The target is the rod shape-determining protein RodA from Neisseria.

Target sequence: MLIEENTATAATAITAYHQGVIEAGGEMWTQPIVLKSDTITLMADKKPLELHTGDFFQTASDEVLPEVIIVGTGAKQEFIHPKIIAEAASRGVGLECMNTASACRTLVLLQGEGRSVWAWLWP

Starting minibinder: MSPEEREKMRKYRRGQRILIPLLERILEIAPESIEFLAAIKNRVENYGRRLFEFFAPNWFDLLRLWFKDNPEIMRLINEARREVLGQ

Predicted starting complex, target first:
């Protein structure tokens, strides 16, 4: 079996979503998570409206930025502040909010196409 | 370019030609929403065909949620949605 080198690794692969539970990287996650590059980390105890630009972009970082950031806000779609979206765009990064079921599907599709994508997901 | 790619590009350009005037018209009615509308316009202009195709349904969902209490704007959004997402 040949596997494209730029597809999602097992460490960040989403394999299922049920309301309240994300299966990713061979683990089941019931708390909010960040999928970034090839790691999954627990998110700080925040709600989507409490996010700021600094939650997505570290100051003084040489980090390579993704093409798009996906935010899955849980069972229902919520907003993040429009200024955050504008600040992401100024860095060349698209930032898209949707419910988590949609976010998981979109993330799998974008990763399967070899696109550089990060995700902030509320189960 | 294959015929399939040419058709997808035509749909993308038509979607831009519908969405950008929609956003400008909404801004005339609701100038207080300029930051929200500008953020969507930036995506419409700069994502390219594939990301546009992926996210345009979500942008209409965001527009409908943001303007849920404005019937004039909601009518404009729904008309444009039908034109862009309708086949």
């Amino acid at each position: 079996m040949l596997i494209e080198e730029n597809t999602a690794t097992a460490a960040t692969a989403i394999t299922a979503y049920h309301q309240g539970v994300i299966e990713a990287g061979g683990e089941m996650w019931t708390q909010p998570i960040v999928l970034k590059s090839d790691t999954i980390t627990l998110m700080a105890d925040k709600k989507p409206l409490e996010l700021h630009t600094g939650d997505f972009f570290q100051t003084a970082s040489d980090e390579v930025l993704p093409e798009v950031i996906i935010v899955g806000t849980g069972a229902k779609q919520e907003f993040i502040h429009p200024k955050i979206i504008a600040e992401a765009a100024s860095r060349g990064v698209g930032l898209e909010c949707m419910n988590t079921a949609s976010a998981c599907r979109t993330l799998v599709l974008l990763q399967g196409e070899g696109r550089s994508v990060w995700a902030w997901l509320w189960p | 370019m294959s015929p399939e790619e040419r058709e997808k590009m035509r749909k993308y350009r038509r979607g831009q030609r519908i969405l950008i005037p929609l956003l400008e018209r909404i801004l005339e009615i609701a100038p207080e929403s300029i930051e929200f509308l500008a953020a969507i316009k930036n995506r419409v202009e700069n994502y390219g065909r594939r990301l546009f195709e992926f996210f345009a349904p979500n942008w209409f969902d965001l527009l409908r949620l943001w303007f849920k209490d404005n019937p004039e704007i909601m009518r404009l959004i729904n008309e444009a949605r039908r034109e862009v997402l309708g086949q």

All structures and binding changes described here are computed predictions, not experimental observations.

With histidine in place of binder Phe55, predicted affinity stands below that of the starting design. In helix 3, the phenylalanine rests against target Ile70, Glu96, Met98 and Thr106. The variant cannot be placed reliably, but a smaller, polar ring probably suits this largely nonpolar patch poorly.

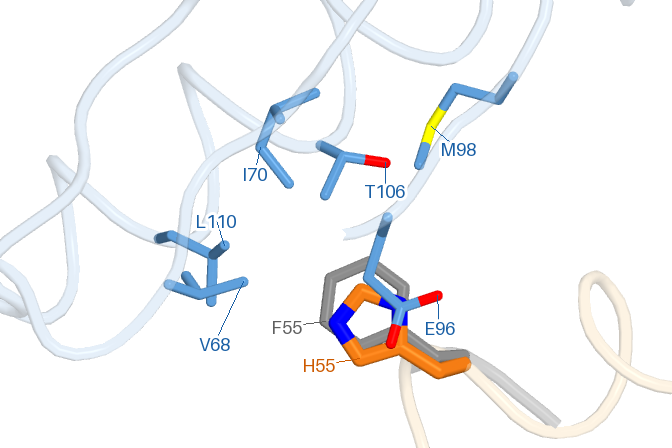
Histidine (orange) in place of Phe55 (gray), overlaid on the earlier pose, with target residues including Ile70, Met98 and Thr106 in blue. Throughout, dashed lines are the polar contacts of just the one model drawn; the description keeps to bonds found in a majority of the models.

Leucine in place of Ala39, together with phenylalanine in place of Tyr47, weakens predicted binding relative to the parent sequence, meaning the best design so far. Binder Ala39, in helix 2, touches target Ile85, while the loop residue Tyr47 lies against target Gly94 and hydrogen-bonds to target Glu96. Crowding at 39 or loss of the hydroxyl at 47 could be responsible, but the variant has no dependable pose.

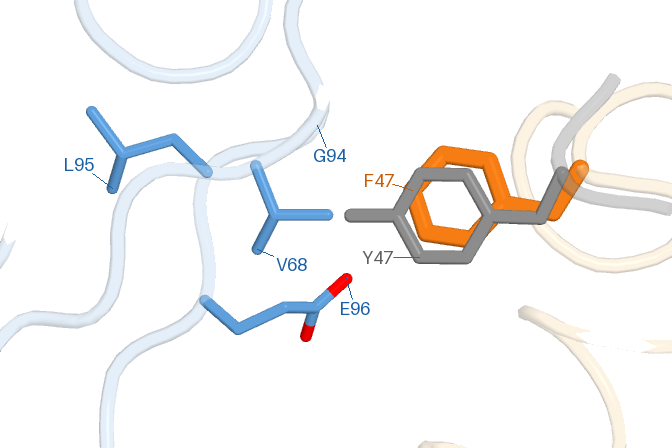
Phenylalanine in place of Tyr47, near target Gly94, Leu95 and Glu96.

The modeled complex suggests that aspartate in place of Gly48, with tyrosine in place of Trp66, tightens binding greatly. The loop glycine has no steady partner, whereas aspartate forms a salt bridge with target Arg115, despite the nearby negative charge of target Glu67. In helix 3, tyrosine keeps the tryptophan's contact with target Phe79 but not with Pro82. Elsewhere, binder Leu51 gains target Val68, binder Phe55 gains target Leu110, and binder Phe36 leaves target Pro82. The salt bridge is a plausible contributor, though neither replacement is tested alone. Both enter the parent sequence.

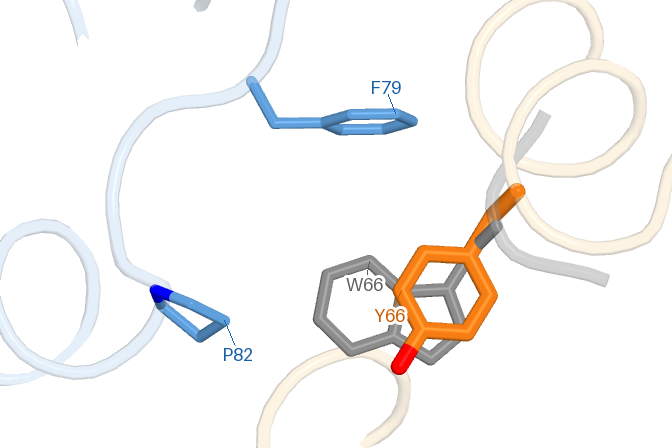
Tyrosine in place of Trp66, beside target Phe79 and Pro82.

The binder bearing tryptophan in place of Leu51 is predicted to stick less well than the parent sequence. This helix 3 leucine meets target Val68 and Arg115. Tryptophan keeps both, hydrogen-bonds to target Glu67 and reaches target Leu110, but binder Phe55 loses its own contact with Leu110. The bulky ring may gain its contacts at a neighbor's expense.

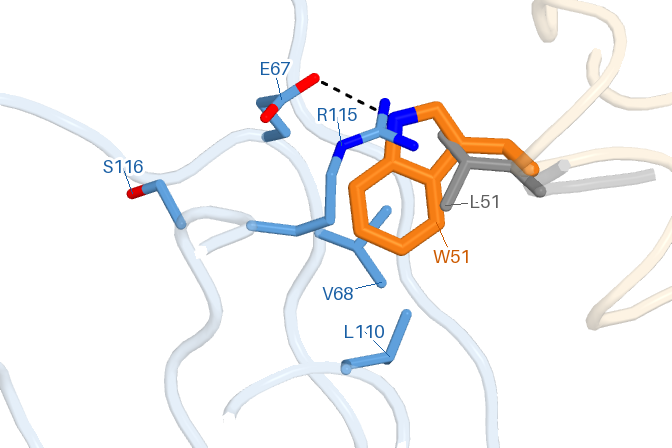
Tryptophan in place of Leu51, among target Glu67, Val68, Leu110 and Arg115.

With isoleucine in place of Phe36 and phenylalanine in place of Leu51, computed affinity falls below that of the parent sequence. Position 36, in helix 2, trades target Phe79 for Pro82. The ring at 51 adds target Glu67 and Leu110, while binder Trp59 stops packing against target Glu96. An aromatic residue at 51 again accompanies a loss, although the isoleucine may share the blame.

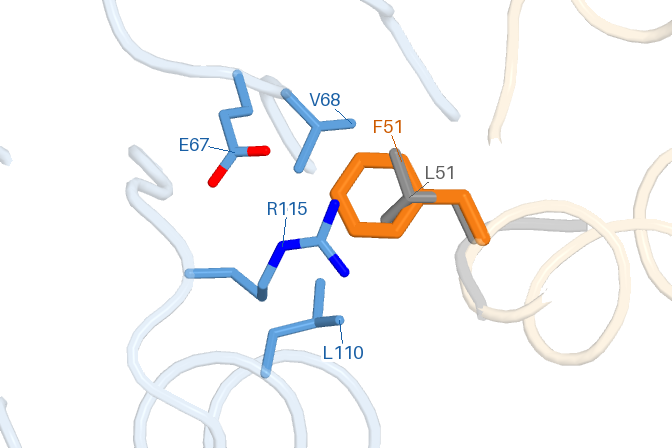
Phenylalanine in place of Leu51, among target Glu67, Val68, Leu110 and Arg115.

Asparagine in place of Arg50, combined with glutamate in place of Leu51, sharply weakens modeled binding. In the parent's helix 3, Arg50 forms a salt bridge with target Glu113, and Leu51 covers target Val68. The variant's position is uncertain, but removing a charge pair while putting a carboxylate against a nonpolar side chain is likely to be costly.

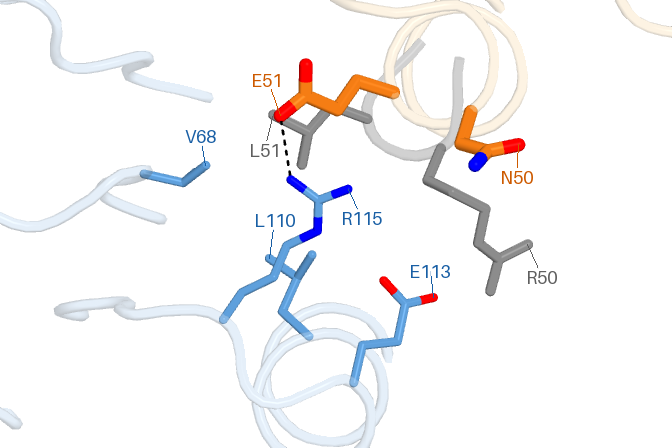
Asparagine in place of Arg50 and glutamate in place of Leu51, near target Val68, Glu113 and Arg115.

The model suggests that lysine in place of Arg43 leaves binding about unchanged. From helix 2, either side chain forms a salt bridge with target Glu96 and a hydrogen bond to the backbone of target Leu95. Lysine gives up target Ile85, and binder Trp59 loses its packing against Glu96, so the retained polar interactions seem to matter more. The parent sequence keeps arginine.

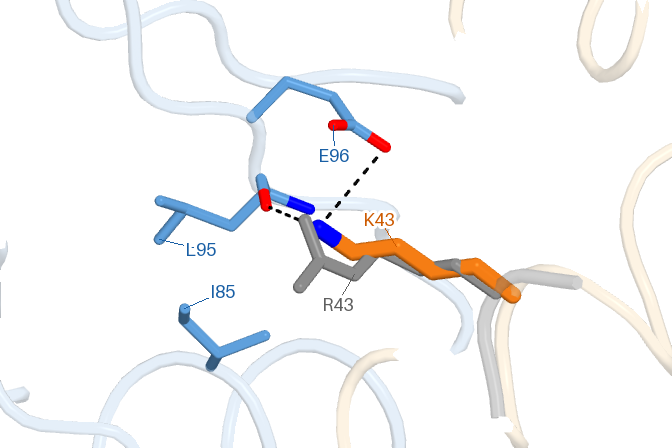
Lysine in place of Arg43, with target Ile85, Leu95 and Glu96.

The binder carrying tryptophan in place of Tyr47 is expected to hold the target far less well than the parent sequence. No trustworthy pose emerges. The larger indole probably cannot reproduce both the tyrosine's close fit over target Gly94 and its hydrogen bond to target Glu96.

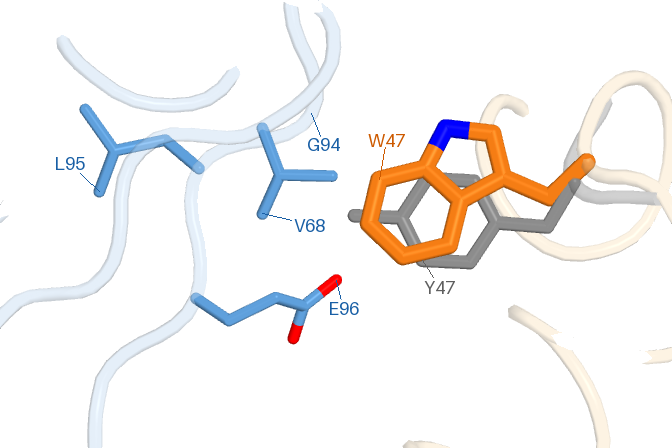
Tryptophan in place of Tyr47, near target Val68, Gly94 and Glu96.

Predicted affinity with glutamate in place of Tyr47 is lower than that of the parent sequence. A hydrogen bond to target Glu96 gives way to a like charge beside it, which presumably repels. Binder Arg43 also loses its bond to the target backbone, and binder Phe55 loses target Leu110. New contacts from binder Ala39 to target Pro82 and from Arg43 to target Gly94 apparently do not compensate.

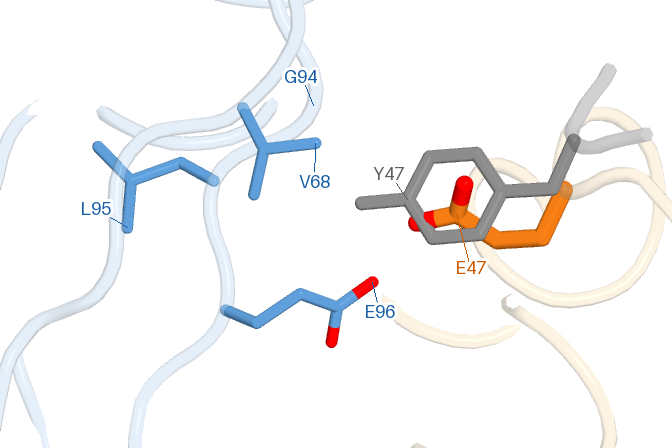
Glutamate in place of Tyr47, near target Gly94, Leu95 and Glu96.

Serine in place of Ala39 improves predicted binding. Both small side chains touch target Ile85, and nothing else changes partners, so the contacts do not explain the gain. Ser39 joins the parent sequence.

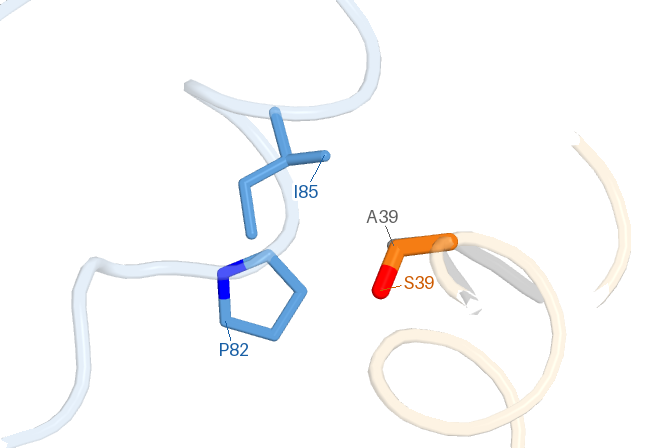
Serine in place of Ala39, beside target Pro82 and Ile85.

In the modeled complex, tryptophan in place of Phe55 loosens binding greatly. The parent's phenylalanine nestles among target Val68, Ile70, Glu96, Met98, Thr106 and Leu110. Tryptophan retains only Val68 and Glu96, and picks up target Gly94. The wider interface shifts too: binder Ser39 leaves target Ile85, and binder Arg43 and Tyr47 lose their hydrogen bonds to target Leu95 and Glu96, respectively. New polar contacts appear, including a salt bridge from binder Lys8 to target Glu113, but the ring seems too large for the pocket.

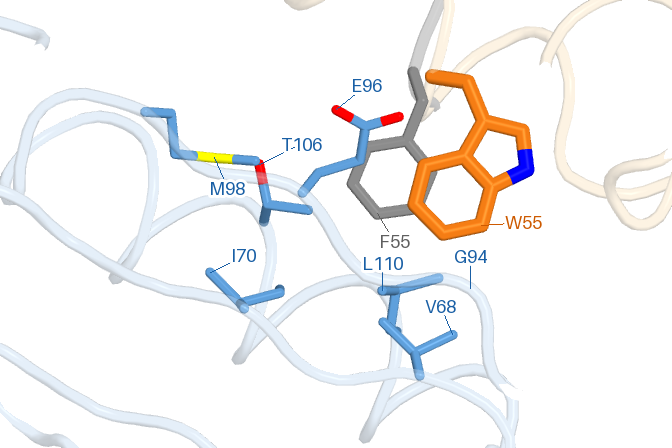
Tryptophan in place of Phe55, with target Val68, Ile70, Gly94, Glu96, Met98 and Leu110.

The binder with tryptophan in place of Leu62 is predicted to stick less well than the parent sequence. Leucine, in helix 3, lies against target Gln77 and Phe79. Tryptophan adds target Glu78 and Cys97, hydrogen-bonding to the latter's backbone, but binder Phe36 loses Phe79. As at position 51, extra bulk may displace a neighbor.

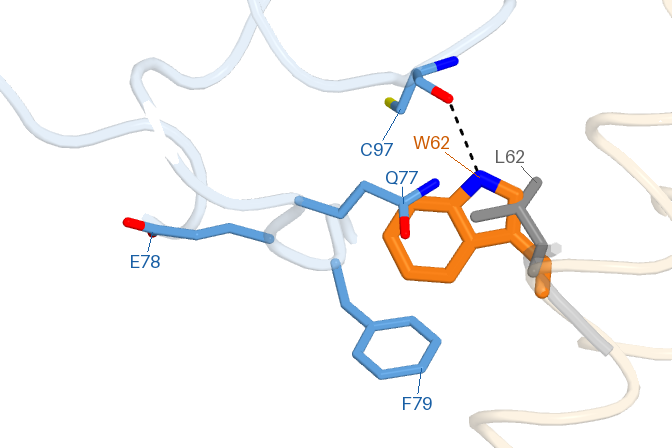
Tryptophan in place of Leu62, with target Gln77, Glu78, Phe79 and Cys97.

Computed affinity with asparagine in place of Leu62 stands roughly level with that of the parent sequence. Asparagine still touches target Phe79 and exchanges packing against target Gln77 for a hydrogen bond. Polarity appears acceptable here in a side chain of similar size. Leucine stays in the parent.

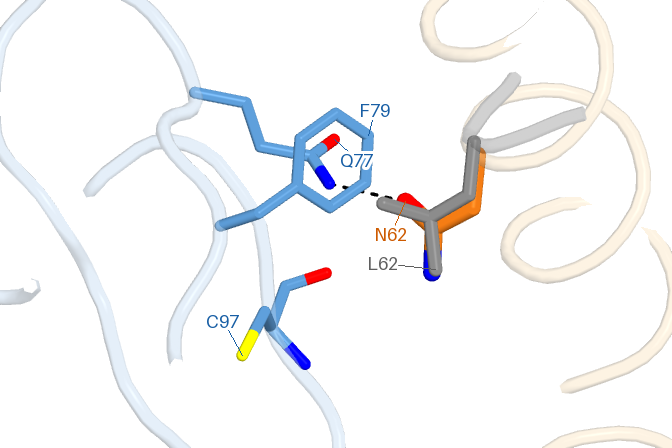
Asparagine in place of Leu62, near target Gln77, Phe79 and Cys97.

Serine in place of Leu62, along with lysine in place of Leu65, weakens modeled binding. Both helix 3 leucines touch target Phe79. Serine hydrogen-bonds to target Gln77 but no longer reaches that ring, while lysine keeps the ring contact and bonds to the backbone of Gln77. Lost packing at 62 is a reasonable explanation, although the lysine's effect cannot be separated from it.

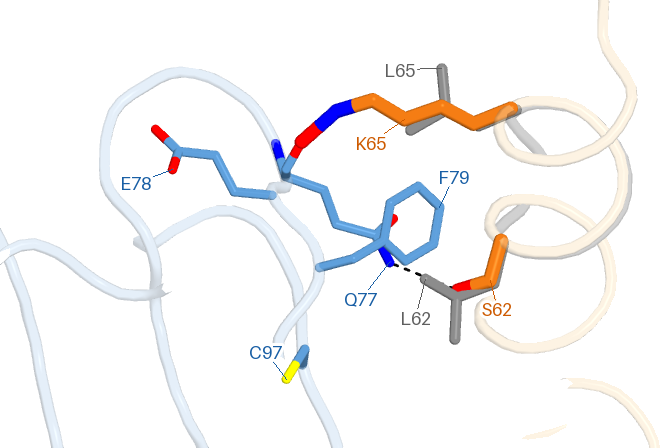
Serine in place of Leu62 and lysine in place of Leu65, near target Gln77 and Phe79.

The model suggests that valine in place of Ser39 loosens binding relative to the parent sequence. Valine keeps target Ile85 and adds target Pro82. Considered alongside the earlier leucine-containing variant, this hints that the site is poorly suited to larger nonpolar side chains.

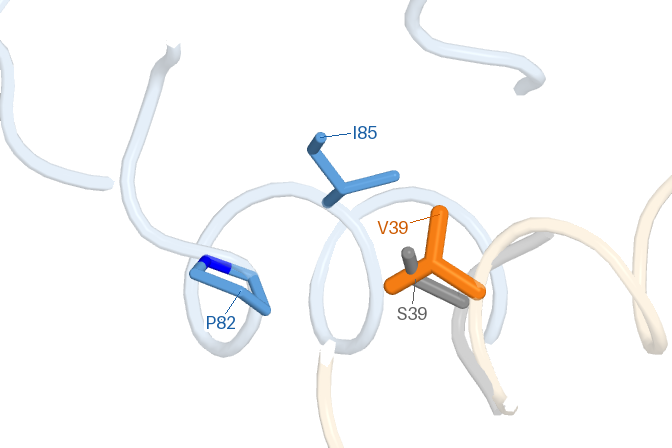
Valine in place of Ser39, beside target Pro82 and Ile85.

The binder bearing valine in place of Phe54 is predicted to stick better than the parent sequence. From helix 3, phenylalanine contacts target Leu109, Leu110 and Glu113, whereas valine touches just the leucines. Binder Leu51 now reaches Leu110 as well, although binder Trp59 loses its packing against target Glu96. The smaller side chain may let the helix settle more comfortably against the target. Val54 is carried forward.

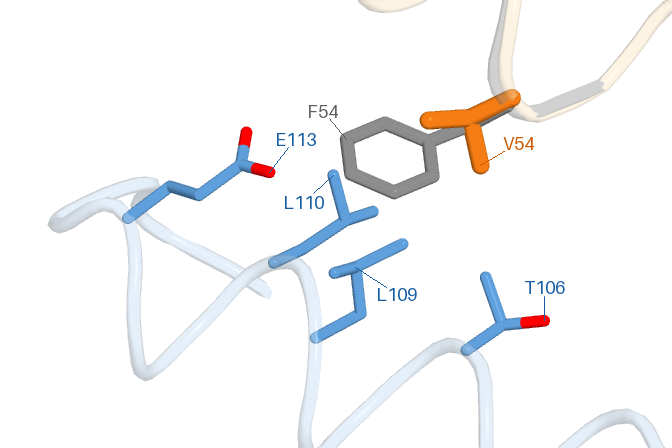
Valine in place of Phe54, facing target Leu109, Leu110 and Glu113.

With glutamate in place of Phe55, predicted affinity stands far below that of the parent sequence. The variant has no reliable placement. The pocket lined by target Val68, Ile70, Met98 and Leu110 accommodates phenylalanine, but probably offers a carboxylate little in return for shedding its water.

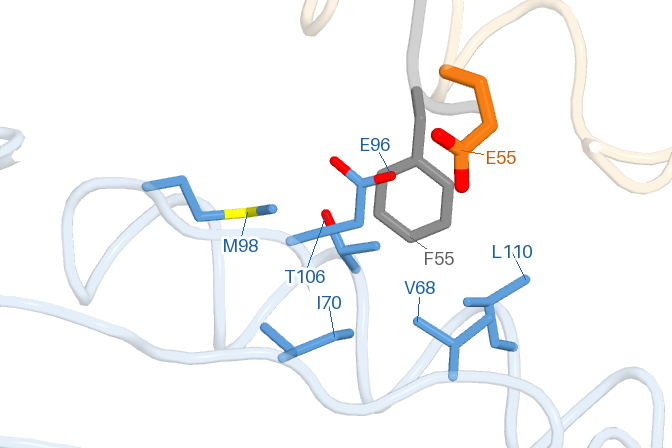
Glutamate in place of Phe55, overlaid on the earlier pose, among target Val68, Ile70, Met98 and Leu110.

Glutamate in place of Leu65 has essentially no effect on computed binding. Like leucine, it leans on target Phe79, though binder Asn58 loses its hydrogen bond to target Gln77. The carboxylate can perhaps stay in water while the carbons behind it meet the ring. The replacement is not kept.

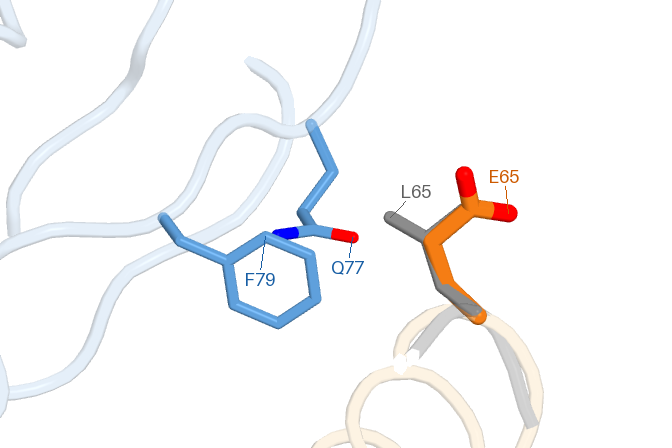
Glutamate in place of Leu65, near target Gln77 and Phe79.

The best design overall has serine in place of Ala39, aspartate in place of Gly48, valine in place of Phe54 and tyrosine in place of Trp66. It is predicted to bind far better than the starting design, and its interface is modeled with confidence.

Final sequence: MSPEEREKMRKYRRGQRILIPLLERILEIAPESIEFLASIKNRVENYDRRLFEVFAPNWFDLLRLYFKDNPEIMRLINEARREVLGQ

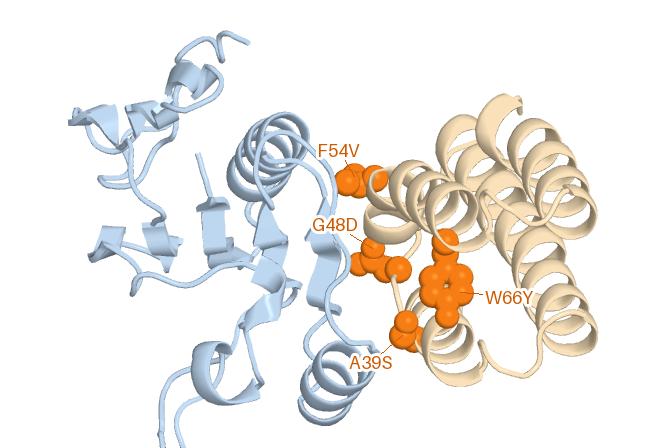
The whole final complex, with the target in pale blue, the binder in pale orange and the side chains that differ from the start as orange spheres.

Against this target, the predictions favor a closely fitted nonpolar center on binder helix 3. Phe55 fills the pocket around target Val68, Ile70, Met98 and Leu110, where histidine, tryptophan and glutamate all fare worse. Beside it, the aliphatic Leu51 and Val54 are preferred to aromatic rings.

Around that center, the predictions favor matched polar partners. Target Glu96 is met by a positive side chain at binder position 43, either arginine or lysine, and by hydrogen bonds from binder Tyr47 and Trp59. Binder Asp48 and Arg50 pair with target Arg115 and Glu113, though neither position is varied alone. Binder Asn58 bonds to target Gln77 and Cys97 but, like Trp59, is never replaced, so its importance is untested.

Toward the edge, a small residue is favored at binder position 39, with serine the best of those tried. Binder Phe36, Leu62, Leu65 and Tyr66 surround target Phe79, and asparagine at 62 or glutamate at 65 is tolerated, each keeping that contact. The changes to avoid are replacing Tyr47 or Phe55, putting charge into the nonpolar center, and adding bulk at 39, 51 or 62, where extra contacts come with weaker predicted binding.